The target is a bacterial protein containing a FeoA-like domain, a fold associated with ferrous iron transport.

Target sequence: MMPLTSVNPGKEVTLIDIYGGRGIRSKLYSMGLIPGVRLTVLGTRGGPILIAVNDTRLALGFGMAKRIMVE

The site spans helices, strands and glycine-rich loops, offering exposed backbone beside hydrophobic and positively charged side chains. The binder is an antibody Fv.

Starting design: VH: QVQLVQSGAEVKKPGSSVKVSCKASGGDFIYDDFSWVRQAPGQGLEYLGWIFPAVDTTKYNEKFKGRVTITADKSTSTAYMELSSLRSEDTAVYYCARGLDDGSDGIPLAYWGQGTMVTVSS VL: DVVMTQSPLSLPVTLGQPASISCRSSQSLLLNEVDNNLYWFQQRPGQSPRRLIYKASNRASGVPDRFSGSGSGTDFTLKISRVEAEDVGVYYCMQSLFLPLTFGQGTKLEIK

All structures and binding outcomes here are computed, and none has been measured. Numbering runs sequentially along each chain, without an antibody scheme. Binder residues are marked VH or VL, and unmarked residues belong to the target. Each design is compared with the baseline, the best design so far.

What happens if we change VH phenylalanine 52 to histidine and VL leucine 31 to histidine? The modelled interaction gets much weaker. In the baseline, VH Phe52 lies against Tyr19, Lys66 and Arg67, and VL Leu31 against Pro48 and Ala59. Neither histidine can be placed reliably. Polar rings may suit these packing roles poorly, but we cannot tell which mutation does the damage.

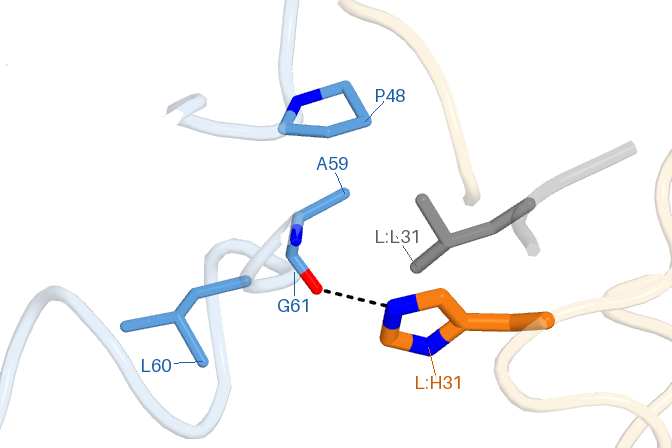
VL leucine 31 to histidine, with the old side chain gray, the new one orange, and target Pro48, Ala59, Leu60 and Gly61 blue. Each close-up shows one of several predicted models, with close polar atoms joined by dashes; the text goes by what most predictions agree on, which may be fewer bonds.

What about VH serine 104 to methionine? This weakens the modelled interaction. Serine grazes Ile24, Gly63 and Met64, while methionine only brushes Lys27. Although VH Asp101 gains contacts with Gly20 and Gly21, the long hydrophobic side chain apparently finds no pocket to fill.

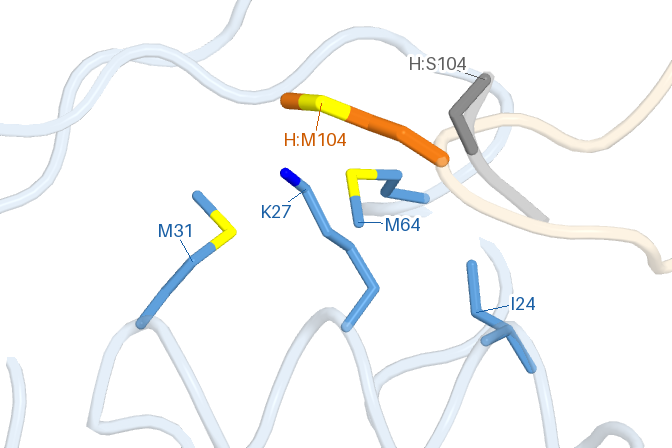
VH serine 104 to methionine, with target Ile24, Lys27, Met31 and Met64.

How does VH serine 104 to threonine fare alongside VL leucine 97 to lysine? Predicted strength stays about the same, so the baseline stands. Threonine, like serine, skims Ile24 and Met64. Lysine rests on Pro48 as leucine does, perhaps using the hydrocarbon stretch of its side chain.

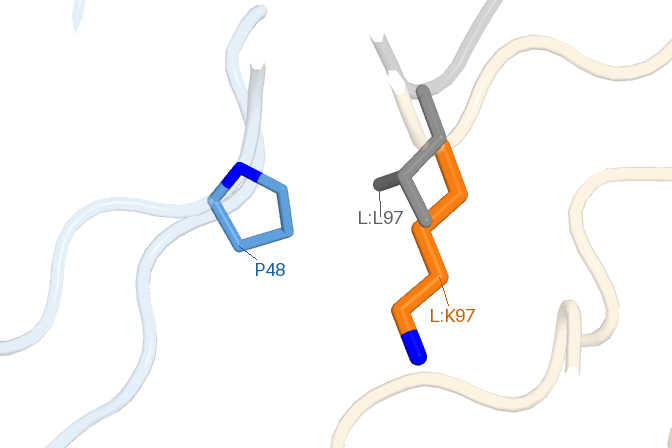
VL leucine 97 to lysine, beside target Pro48.

What if we combine VH threonine 57 to leucine with VH aspartate 105 to asparagine? The modelled interaction gets stronger, and both mutations enter the baseline. Threonine just reaches Pro3, whereas leucine lightly touches Thr5, Phe62 and Lys66. Aspartate hydrogen-bonds to the backbone of Gly61 and Met64. Asparagine keeps the Gly61 bond, packs against both residues and adds a bond between its own backbone and that of Gly63. An amide can donate as well as accept hydrogen bonds, which may suit exposed backbone, but neither mutation can take the credit alone.

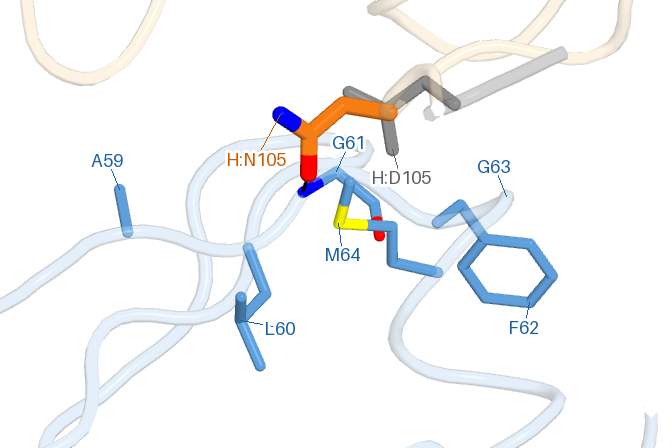
VH aspartate 105 to asparagine, with the target stretch from Ala59 to Met64.

What follows from VH tyrosine 31 to valine together with VH asparagine 105 to methionine? We get a far weaker modelled interaction. Valine preserves the backbone hydrogen bond to Arg67 but loses the ring's packing against Tyr19. Methionine leans on Lys27 and Met64, without asparagine's bonds to Gly61 and Gly63. Either loss could matter.

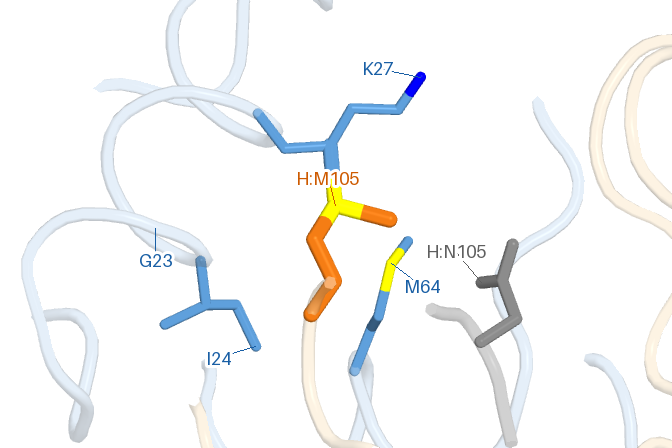
VH asparagine 105 to methionine, with the old binder laid onto the new pose, near target Gly23, Ile24, Lys27 and Met64.

How about VH aspartate 101 to threonine? The modelled interaction weakens sharply. Aspartate sits against Gly23 and Ile24 and hydrogen-bonds to the Ile24 backbone. Threonine yields no trustworthy arrangement of the complex, so we can only infer that the carboxylate's reach or charge is important beside this positively charged site.

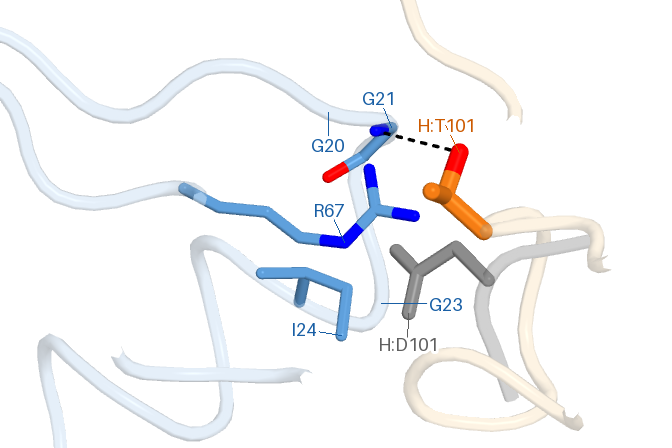
VH aspartate 101 to threonine, with target Gly20, Gly21, Gly23, Ile24 and Arg67.

What would you expect from VL asparagine 32 to valine? The modelled interaction holds about level, and the baseline keeps asparagine. That side chain touches Ala59 and hydrogen-bonds to its backbone, while valine makes no lasting contact. The bond may be dispensable, or shifts elsewhere may compensate, since VH Val55 now meets Pro3 and VH Ser104 meets Lys27.

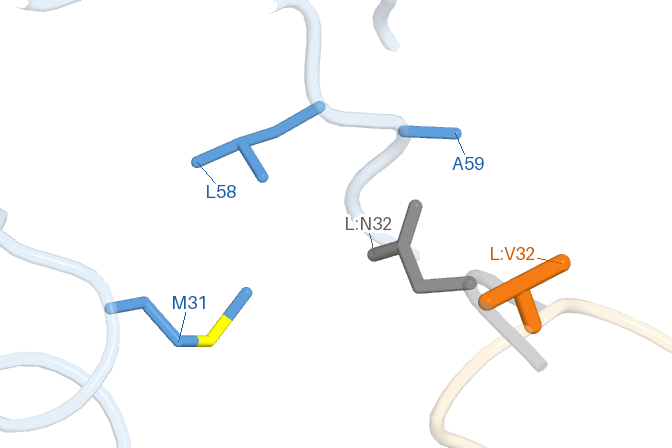
VL asparagine 32 to valine, with target Met31, Leu58 and Ala59.

And from VL leucine 97 to valine? Here the modelled interaction is weaker. Both side chains contact Pro48, but VH Ala54 loses Tyr19, VH Asp101 loses its packing against Ile24, and VH Asn105 moves a hydrogen bond from Gly61 to Gly63. Possibly the shorter side chain reaches the proline only by shifting how the antibody sits.

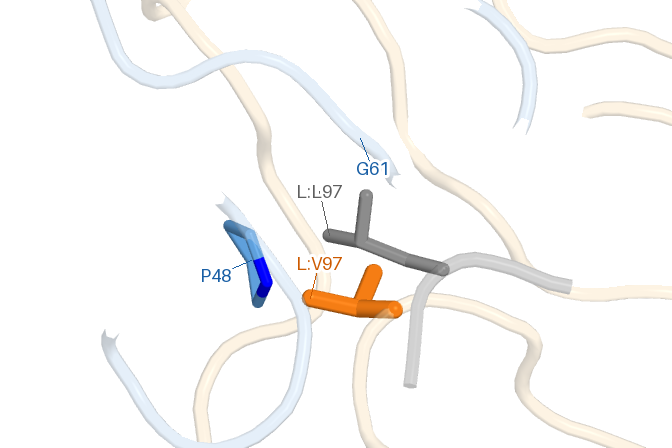
VL leucine 97 to valine, with target Pro48 and Gly61.

Where does VH leucine 57 to phenylalanine take us? To a much weaker modelled interaction. Leucine's light contacts with Thr5, Phe62 and Lys66 give way to firmer packing against Thr5 alone, and VL Leu31 loses Leu60. The rigid ring may be too bulky for a spot that accommodates threonine or leucine.

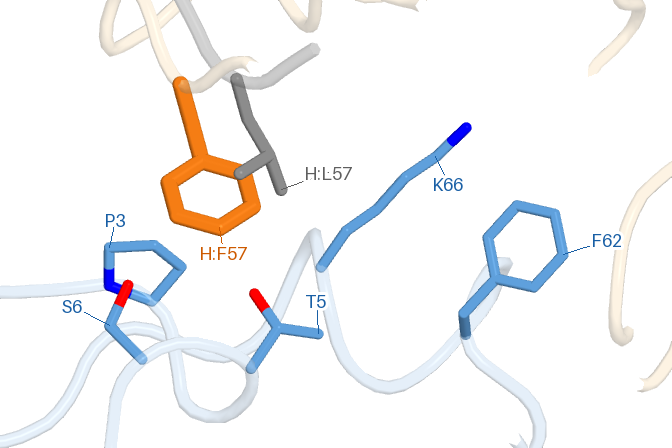
VH leucine 57 to phenylalanine, with target Pro3, Thr5, Ser6, Phe62 and Lys66.

What if VH asparagine 105 to glutamine comes with VL leucine 97 to tyrosine? The pair makes the modelled interaction weaker. Glutamine retains the hydrogen bond to Gly61 and the packing against Gly61 and Met64, but the backbone link to Gly63 disappears. Tyrosine, like leucine, lies against Pro48. Glutamine's extra length might displace the loop, though tyrosine's bulk could also be responsible.

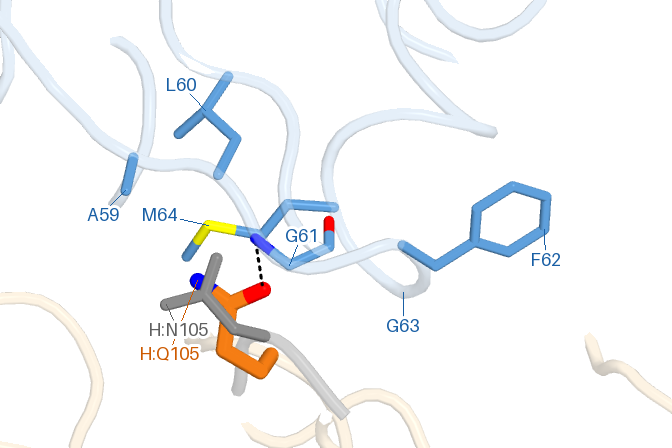
VH asparagine 105 to glutamine, with target residues Ala59 through Met64.

What does VH aspartate 32 to glutamate do? It leaves the modelled interaction weaker. Either acid only grazes Arg67, so the local contacts explain little. The cost may be indirect: VH Asp101 picks up Gly21, but VH Asn105 loses its hold on Gly61 and its backbone bond with Gly63.

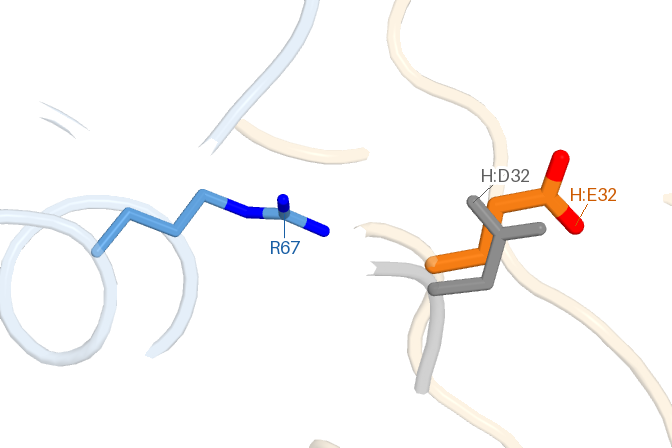
VH aspartate 32 to glutamate, beside target Arg67.

How does the design respond to VH valine 55 to alanine? Its modelled interaction grows stronger, and alanine joins the baseline. The smaller side chain still contacts Tyr19 and Met69, and VH Leu57 now settles against Pro3. Meanwhile VH Asn105 trades its Gly61 bond, its backbone link with Gly63 and its Met64 packing for side-chain bonds to the backbone of Gly63 and Met64. Less bulk may let the loop carrying VH Ala55 sit closer.

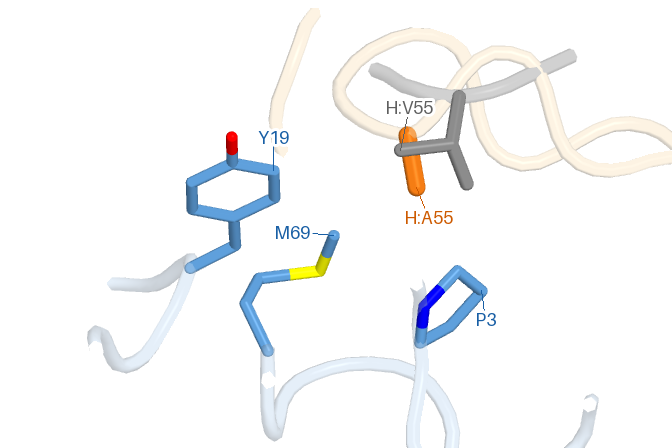
VH valine 55 to alanine, with target Pro3, Tyr19 and Met69.

What comes of VH aspartate 28 to asparagine? The modelled interaction is essentially unchanged, and the mutation is not kept. Neither residue touches the target consistently, which probably explains why removing the charge matters so little.

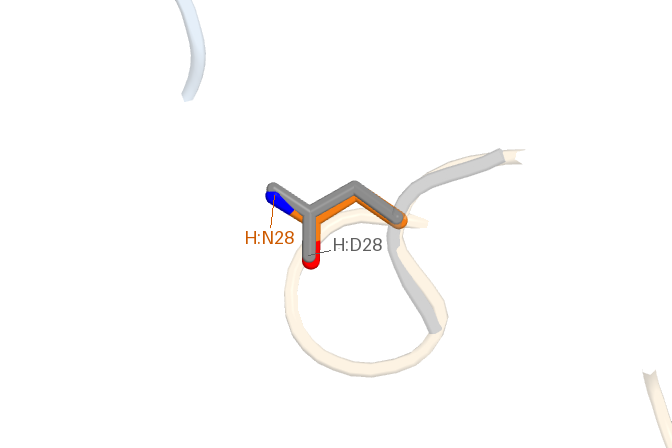
VH aspartate 28 to asparagine, with no target residue close enough to draw.

And of VH alanine 110 to aspartate? The modelled interaction strengthens, making this design the baseline. Neither residue stays in contact with the target, so no direct contact explains the gain. Elsewhere in the same loop, CDR-H3, VH Asp101 gains a hydrogen bond to the Gly21 backbone, and the VH Gly103 backbone gains one to Lys27. The VH Asn105 side chain switches from Gly63 and Met64 back to Gly61. The new aspartate may act by adjusting the loop's shape.

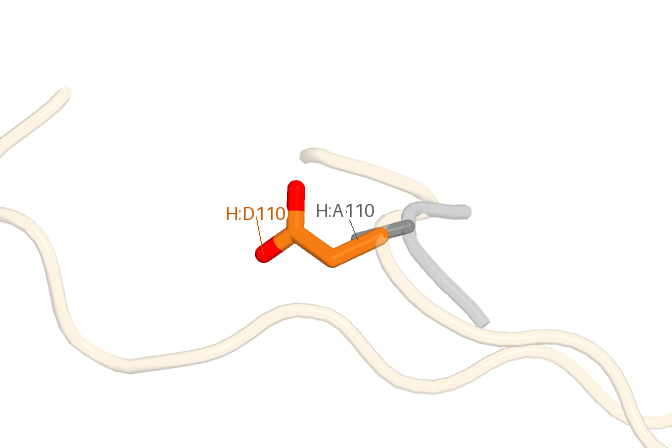
VH alanine 110 to aspartate, with no target residue near enough to be shown.

What happens with VH asparagine 105 to arginine? The modelled interaction becomes far weaker. Asparagine bonds to Gly61, packs against Gly61 and Met64, and pairs its backbone with Phe62 and Gly63. Arginine holds no stable contact, while VH Gly103 loses Lys27, VH Asp101 loses its packing against Arg67, and VH Ile107 loses Phe62. A long, positive side chain seems ill suited to this close approach to backbone.

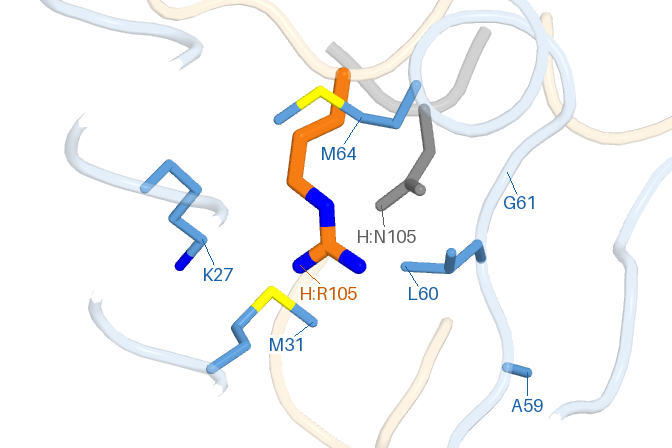
VH asparagine 105 to arginine, with target Lys27, Met31, Ala59, Leu60, Gly61 and Met64.

The best design of the series therefore carries VH valine 55 to alanine, VH threonine 57 to leucine, VH aspartate 105 to asparagine and VH alanine 110 to aspartate. Its modelled interaction is much stronger than the starting design's, and its interface is predicted with confidence.

Final design: VH: QVQLVQSGAEVKKPGSSVKVSCKASGGDFIYDDFSWVRQAPGQGLEYLGWIFPAADLTKYNEKFKGRVTITADKSTSTAYMELSSLRSEDTAVYYCARGLDDGSNGIPLDYWGQGTMVTVSS VL: DVVMTQSPLSLPVTLGQPASISCRSSQSLLLNEVDNNLYWFQQRPGQSPRRLIYKASNRASGVPDRFSGSGSGTDFTLKISRVEAEDVGVYYCMQSLFLPLTFGQGTKLEIK

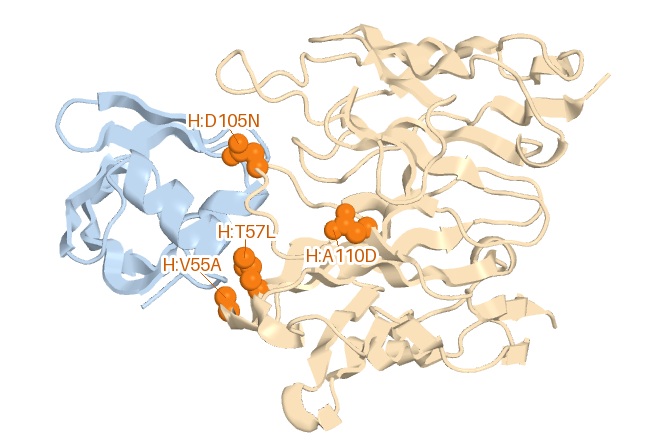
The whole final complex, with the target pale blue, the binder pale orange and the side chains that differ from the start as orange spheres.

So what does this target want from a binder? The predictions favor short polar side chains in CDR-H3: VH Asn105 against the backbone from Gly61 to Met64, and VH Asp101 bonding to Gly21 and forming a salt bridge with Arg67. They also favor VH Asp110, apparently as indirect support.

Around these, the best model keeps aromatic packing, with VH Tyr31 and VH Phe52 on Tyr19 and VH Trp50 on Phe62 and Lys66, plus a salt bridge from VH Asp33 to Lys66. Hydrophobic VL Leu31, VL Leu97 and VL Phe98 cover Pro48, although most of these surrounding positions are never varied alone. Small alanine is preferred at VH 55, and leucine over phenylalanine at VH 57.

The predictions argue against arginine, and possibly other long side chains, at VH 105. They also disfavor threonine at VH 101, methionine at VH 104, and even such conservative choices as glutamate at VH 32 and valine at VL 97.